User: The surface in question is one face of cofilin-1-like isoform X1, from Tetrapoda: a strand rich in aromatic residues, flanked by helices that carry several positive charges. Here are the target and the 73-residue minibinder to be altered.
Target sequence: MASGVVVSDGVIKMFNDMKVPKSSTPEEVKKRKKAVLFCLSEDKKDIILEEGKEILVGDVGRTVDDLYATFVKMLPDKDCRYALYDAIYETKESKKEDLVFIFWAPESALLKSKMIYARSKDAIKKKRTWIMHEF
Starting binder sequence: MSEFERAFDRAWRYYLRELRRNPGERIAEFAFEVTTPSGQRVVRFVLVFRSGGPFSRDEFRALFDHLMRPFAQ

Here is the predicted structure of the unmutated complex.
Amino acid sequence: MASGVVVSDGVIKMFNDMKVPKSSTPEEVKKRKKAVLFCLSEDKKDIILEEGKEILVGDVGRTVDDLYATFVKMLPDKDCRYALYDAIYETKESKKEDLVFIFWAPESALLKSKMIYARSKDAIKKKRTWIMHEF
Amino acid sequence: MSEFERAFDRAWRYYLRELRRNPGERIAEFAFEVTTPSGQRVVRFVLVFRSGGPFSRDEFRALFDHLMRPFAQ
Repeated sequence: MASGVVVSDGVIKMFNDMKVPKSSTPEEVKKRKKAVLFCLSEDKKDIILEEGKEILVGDVGRTVDDLYATFVKMLPDKDCRYALYDAIYETKESKKEDLVFIFWAPESALLKSKMIYARSKDAIKKKRTWIMHEF
Repeated sequence: MSEFERAFDRAWRYYLRELRRNPGERIAEFAFEVTTPSGQRVVRFVLVFRSGGPFSRDEFRALFDHLMRPFAQ
């Protein structure tokens, strides 16, 4: 069995929505995601969006002063996660924005959990090339 | 050289190797470990989806420094 976990649809949809946002009203823009976490479902068959673990555009500068530091604090010390994070950073010449997919695997997480996430990551890597060319 | 700088060197060399193997690749990978403030070691695998072509070293450094900032000593 490859990964044994269905990861691609939900992760792919969120990636596409964050990469090419569809909303245009000021209220819709405030609800765009800047960071989200994915976790293993209770039955361990799916990677799903983790409820309550997100940062929105509208949160930045209001309840969230440092986007990335706040995002990192959402990551658990003893369990695995996938995450999507919209990184804005600067070089000497320009401001850059890249969408970052993160595999978080702390040493103290259960080995079985780390193996499930690692195998599912390989499936996502294969799909990412297809997305960049076919969508 | 600090562990932070060694992590950067490892990530940069890994990226360059992947780029040579797949010259058309538009997705950068970082594969590195961090240590949290609580002392927990974490394997962190980062994929960056770019439309603007390959990283320059300065761009890669800027992103790396940004991502590692909360873990810097």
How does this binder sit on that surface?

Advisor: Its second strand runs along the target's strand, pairing backbone to backbone with Leu99, Phe101, Phe103, Ala105 and Glu107. Its second helix lies over the target's Tyr68, Val72, Tyr85 and Tyr89. Binder acids Glu29, Arg50's neighbour across the interface aside, face positive charge: Glu29 pairs with target Lys125, and Glu59 with Lys96. The structures and the outcomes are all model predictions, and no experiment has tested any of them.

User: The first candidate carries four mutations: Arg26 to Leu in a loop, Phe45 to Glu in strand 2, and Glu59 to Trp and Leu63 to Tyr in helix 2. What happens?

Advisor: Together they are predicted to diminish binding severely, so the parent stays unchanged. In the parent, Phe45 lies against target Phe103 and Lys121, Glu59 pairs with Lys96, and Leu63 rests on Tyr89, while Arg26 has only slight contact with Met132. The model finds no reliable placement for the new binder, so its contacts can't be read. Losing an aromatic ring beside Phe103 may contribute, but the four effects can't be separated.

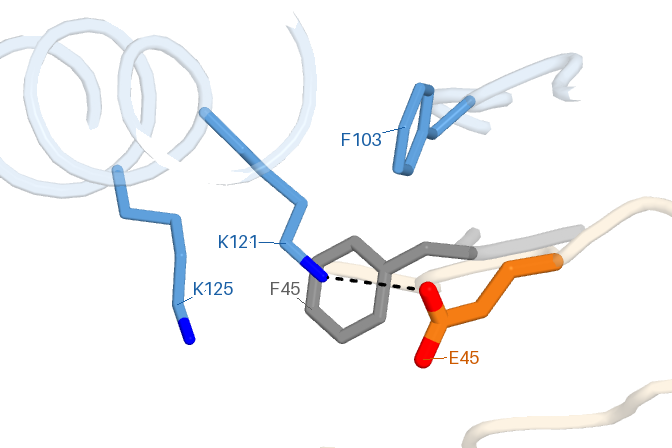
Phe45 to Glu on the binder, near target Phe103, Lys121 and Lys125; the old side chain is gray, the new one orange and the target's residues blue. Each close-up shows one of several predicted models, with close polar atoms joined by dashes; only those that persist from model to model count as bonds in the text.

User: What about Glu25 to Arg, a charge reversal in a binder loop?

Advisor: It is predicted to be neutral, and the parent is kept. Glu25 only grazes target Arg128 and Thr129, and Arg25 makes no lasting contact at all. With so little interaction on either side of the change, the reversed charge probably has little to act on.

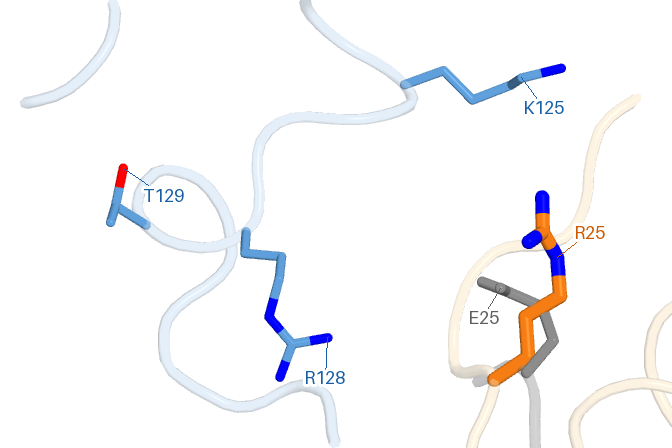
Glu25 to Arg on the binder, with target Lys125, Arg128 and Thr129.

User: Now Val43 to Arg, in the middle of strand 2?

Advisor: This candidate is superior by the score and becomes the new parent. The backbone pairing with target Ala105 survives, but neither side chain has a listed contact of its own. Elsewhere, binder Gln40 gains contact with Asp77 and Arg50 a hydrogen bond to Tyr89, while Pro70 loses Val72. These shifts don't clearly explain the gain.

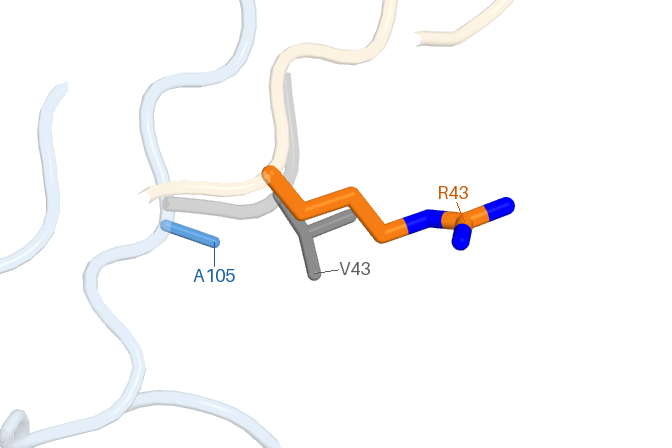
Val43 to Arg on the binder, beside target Ala105.

User: The neighbouring residue next: Arg44 to Ile?

Advisor: The mutation is predicted to strengthen binding, and Ile44 joins Arg43 in the parent. Arg44 hydrogen-bonds to target Tyr68 and lies against Trp104; Ile44 gives up the bond but keeps Trp104. An uncharged, greasy side chain probably suits that large aromatic ring better. The gain comes despite losses elsewhere, including a salt bridge from binder Glu29 to Arg128.

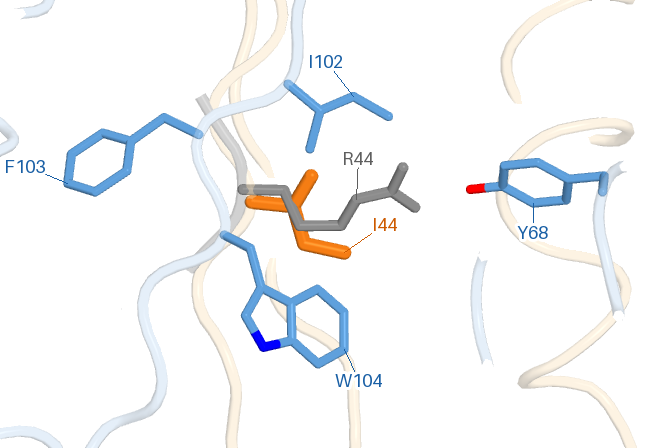
Arg44 to Ile on the binder, with target Tyr68, Ile102, Phe103 and Trp104.

User: Another candidate combines Gln40 to Met and Val46 to Ser in strand 2 with Glu59 to Ile and His66 to Met in helix 2. Does that help?

Advisor: By the score it is neither superior nor inferior, so the parent stands. Met40 loses Gln40's hydrogen bonds around target Ser108 and its contact with Asp77 and Pro106. Ser46 gains a bond to the backbone of Phe101. Ile59 gives up the salt bridge to Lys96 but reaches Tyr89, and Met66 trades a hydrogen bond to Tyr85 for added contact with Tyr68. Polar losses and greasy gains may roughly cancel, though the group hides each one's share.

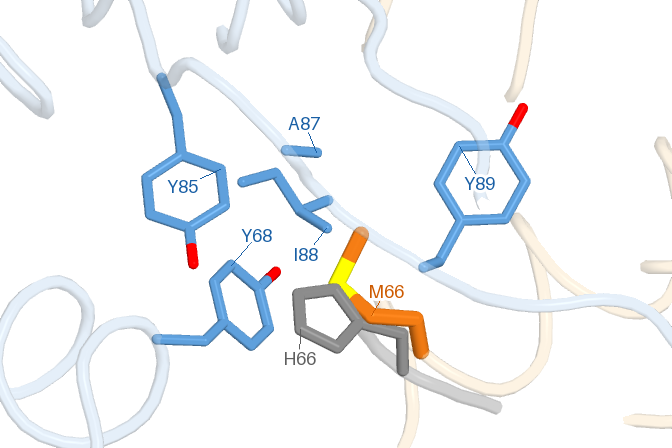
His66 to Met on the binder, among target Tyr68, Tyr85, Ala87, Ile88 and Tyr89.

User: Strand 2 also passes close to the target's positive charges. What does Leu47 to Glu do there?

Advisor: On its own, it is predicted to be neutral, and Leu47 stays in the parent. Both residues pair through the backbone with target Phe101 and touch its side chain. Glu47 adds salt bridges to Lys121 and Arg128 but loses Leu47's contact with Lys125, and binder Ile27 lets go of Arg128. The new charge pairs may simply be offset by the lost packing.

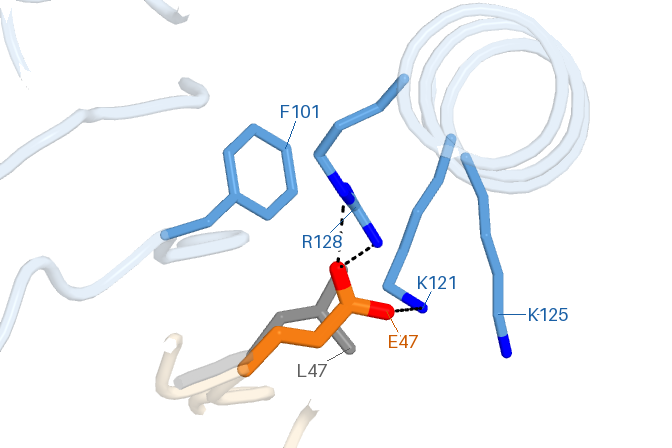
Leu47 to Glu on the binder, with target Phe101, Lys121, Lys125 and Arg128.

User: In helix 2, Leu67 to Gln swaps a greasy side chain for a polar one of similar size. How does it fare?

Advisor: It is predicted to weaken binding greatly, and the parent keeps Leu67. The backbone hydrogen bond to target Tyr68 remains, and Gln67 even adds a side-chain bond to the same tyrosine while still touching it. The listed contacts therefore don't show the damage. The likeliest reason is that a polar side chain is poorly suited to a greasy spot.

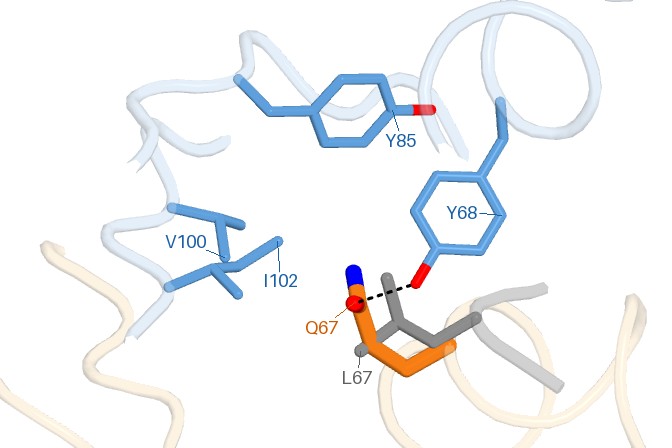
Leu67 to Gln on the binder, near target Tyr68, Tyr85, Val100 and Ile102.

User: And Gln40 to Glu, at the end of strand 2 near Asp77 and Lys78?

Advisor: Binding is predicted to stay about the same, so the parent keeps Gln40. Glu40 retains the contacts with target Asp77, Pro106 and Ser108 and adds a salt bridge to Lys78. It also puts a negative charge beside acidic Asp77, which may cancel that benefit. Farther away, binder Phe49 loses contact with Arg128.

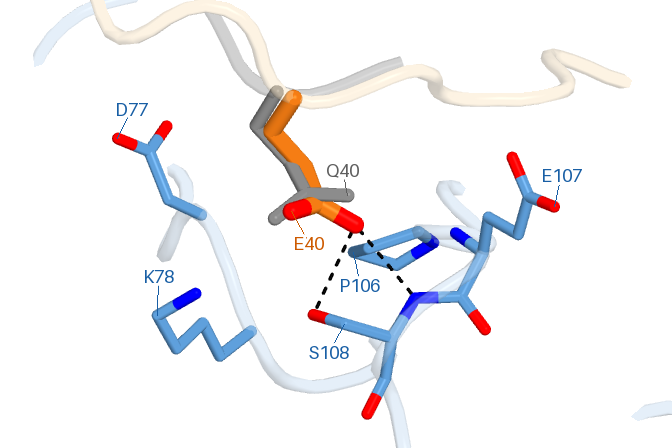
Gln40 to Glu on the binder, around target Asp77, Lys78, Pro106, Glu107 and Ser108.

User: Leu47 to Glu returns in a candidate that also has Phe4 to Tyr in helix 1, Phe45 to Tyr in strand 2 and Ala72 to Val in a loop. What is the verdict?

Advisor: The combination is predicted to boost binding, and all four mutations enter the parent. Glu47 again forms salt bridges with target Lys121 and Arg128, while Tyr45 keeps Phe45's backbone pairing and ring contact with Phe103. Positions 4 and 72 have no steady target contact before or after. Since Glu47 alone is neutral in the earlier parent, the gain can't be assigned to it, and the contacts don't settle where it comes from.

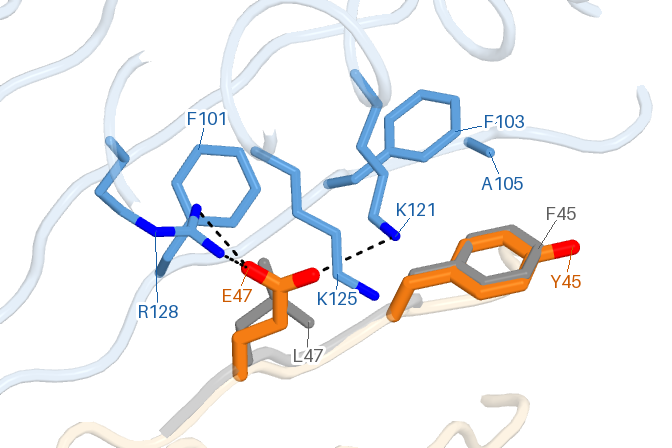
Leu47 to Glu and Phe45 to Tyr on the binder, with target Phe101, Phe103, Ala105, Lys121, Lys125 and Arg128.

User: Near the binder's C-terminus, what does Phe71 to Asp do?

Advisor: It is strongly deleterious by prediction, and Phe71 stays. Phe71 lies against target Val72 and Trp104; Asp71 loses both and ends up near Asp66, another negative charge. Binder Pro70 also loses Tyr68, and new contacts between Gln40 and Ser108 don't make up for it. Replacing a greasy ring with a charge that meets its like is a plausible cause.

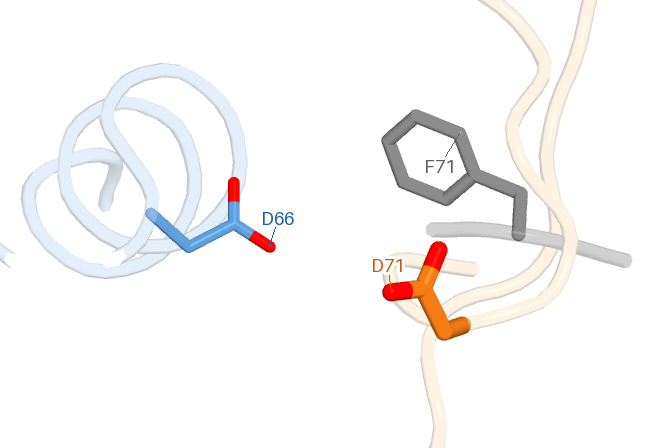
Phe71 to Asp, with the old binder laid onto the new pose, near target Asp66.

User: Thr36 to Val, in strand 1?

Advisor: Neutral, according to the predictions; the parent retains Thr36. Both side chains rest on target Trp104, so the main contact is unchanged. Binder Gln40 loses its touch on Asp77. The two residues are close in size, which probably explains why the swap matters little.

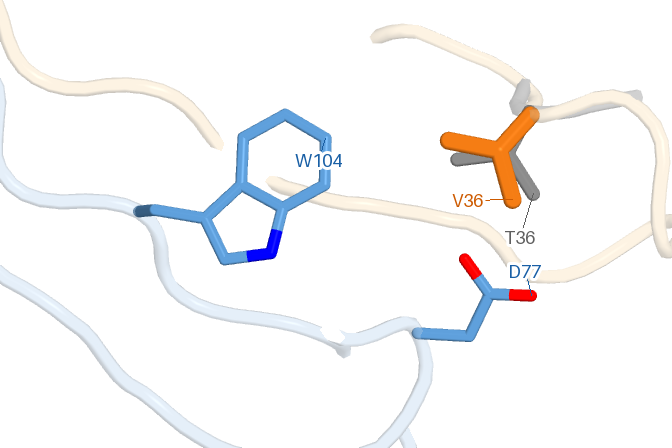
Thr36 to Val on the binder, with target Asp77 and Trp104.

User: Position 43 is now Arg. Does Arg43 to Met change anything?

Advisor: No clear change is predicted, and the parent keeps Arg43. The backbone pairing with target Ala105 persists, and again neither side chain has a listed contact. Gln40 gains contact with Pro106 and bonds to the backbone of Glu107 and Ser108, yet the score hardly responds. A positive charge at position 43 is apparently not essential.

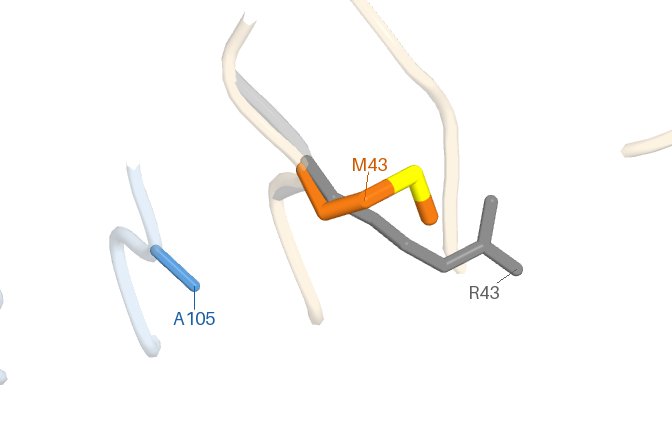
Arg43 to Met on the binder, beside target Ala105.

User: The next candidate joins Gln40 to His, Tyr45 to Phe and Val46 to Trp in strand 2 with Leu63 to Trp in helix 2. Where does it land?

Advisor: It is far inferior by the score, and the parent is untouched. His40 loses the hydrogen bond to target Ser108, while Phe45 and Trp63 keep their predecessors' contacts. Trp46 turns a faint touch on the strand into packing against Tyr68, Val100 and Ile102. More contact evidently doesn't rescue this candidate; forcing in so bulky a side chain may disturb the fit, but the group doesn't isolate it.

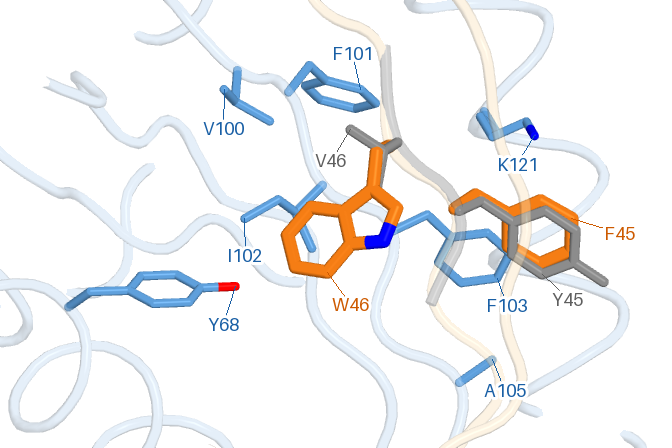
Tyr45 to Phe and Val46 to Trp on the binder, near target Tyr68, Val100, Phe101, Ile102, Phe103, Ala105 and Lys121.

User: What if Tyr45 to Phe is made alone?

Advisor: Then it is predicted to be neutral, so the parent keeps Tyr45. Phe45 holds the same backbone pairing and the same packing against target Phe103. The aromatic ring is common to both, and the hydroxyl seems to matter little. This mutation alone therefore doesn't account for the previous candidate's large loss.

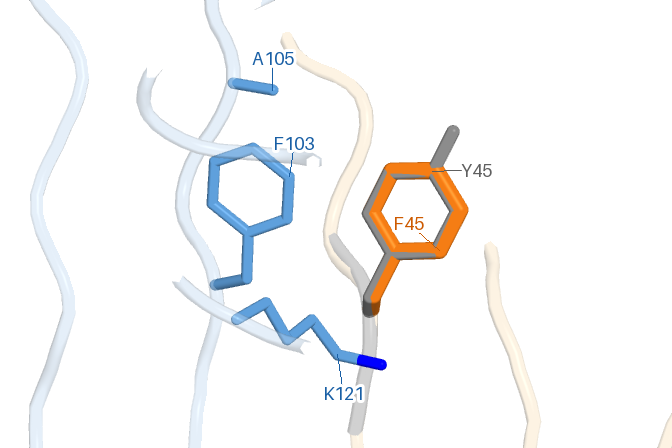
Tyr45 to Phe on the binder, with target Phe103, Ala105 and Lys121.

User: Arg69 to His, in helix 2 opposite target Asp66?

Advisor: The score barely moves, and Arg69 remains in the parent. Arg69 forms a salt bridge with Asp66; His69 replaces it with a hydrogen bond and also packs against Asp66 and Tyr68. Keeping a polar partner for the acid probably preserves most of the interaction. Nearby, binder His66 shifts its packing from Tyr68 to Tyr85.

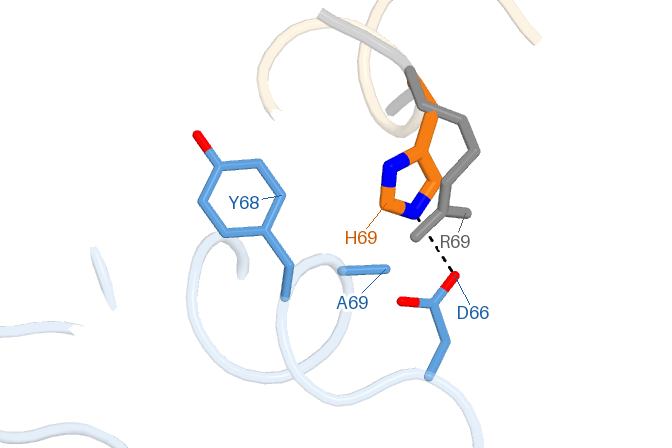
Arg69 to His on the binder, near target Asp66, Tyr68 and Ala69.

User: One more group: Phe49 to His in strand 2, with Glu59 to Ala, Leu63 to Gln and Leu67 to Phe in helix 2?

Advisor: Together these are predicted to weaken binding drastically, and the parent stands. His49 keeps its backbone bonds but loses packing on target Lys19 and Phe101. Ala59 loses the salt bridge to Lys96, Gln63 still touches Tyr89, and Phe67 reaches beyond Tyr68 to Tyr85 and Val100. Binder Ala62 and His66 also lose Tyr89. Weaker greasy packing and a lost charge pair may both contribute, but no single mutation can be blamed.

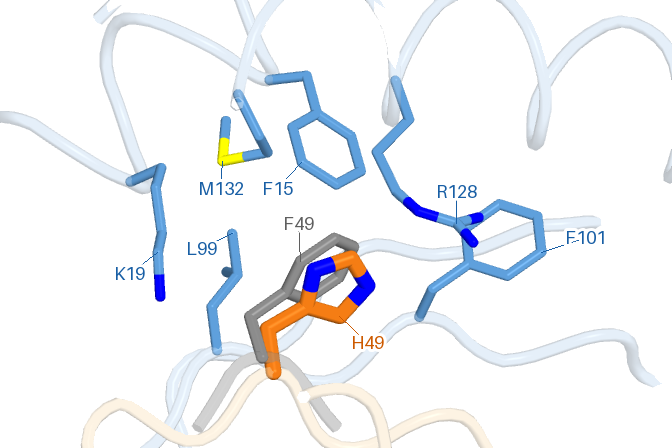
Phe49 to His on the binder, with target Phe15, Lys19, Leu99, Phe101, Arg128 and Met132.

User: Which design comes out best overall, and what does this target want from a binder?

Advisor: The best is the parent with Tyr4, Arg43, Ile44, Tyr45, Glu47 and Val72, predicted to bind far better than the starting design.
Final binder sequence: MSEYERAFDRAWRYYLRELRRNPGERIAEFAFEVTTPSGQRVRIYVEVFRSGGPFSRDEFRALFDHLMRPFVQ

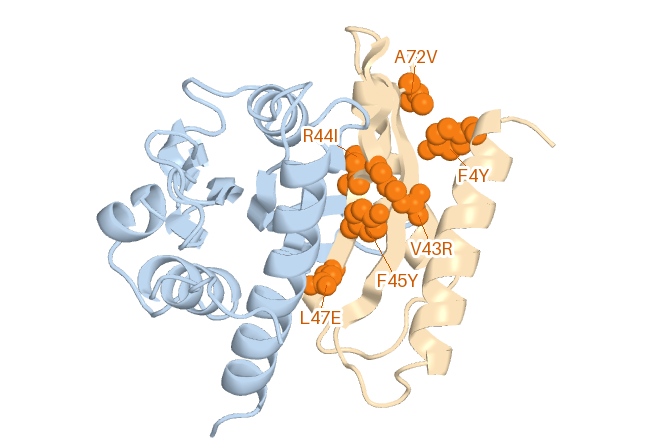
The whole final complex, with the target pale blue, the binder pale orange and the side chains that differ from the start as orange spheres.

User: And the lessons, position by position?

Advisor: The predictions favor a binder strand paired with the target's 99 to 107 stretch and a helix with a greasy face over Tyr68, Val72 and Tyr89. Leu67 and Phe71 are the clearest anchors: a polar Gln at 67 or an acidic Asp at 71 is costly on its own. Ile44 suits Trp104 better than Arg does. Position 45 accepts Phe or Tyr against Phe103; Glu there appears only in a failing group. Phe49 and Leu63 look worth keeping, though their replacements were never tested alone.

Charge is best matched to its partner. Glu47 can face Lys121 and Arg128, but alone it merely equals Leu. Arg or His at 69 suits Asp66. Glu59 pairs with Lys96, yet Ile is tolerated there within a neutral group. At 43, Arg beats Val and Met matches Arg, so a longer side chain may help. Positions 25, 36 and 40 tolerate the single swaps tried. What the predictions advise against is polar or acidic side chains in the helix's greasy contacts and, more tentatively, a bulky Trp at 46.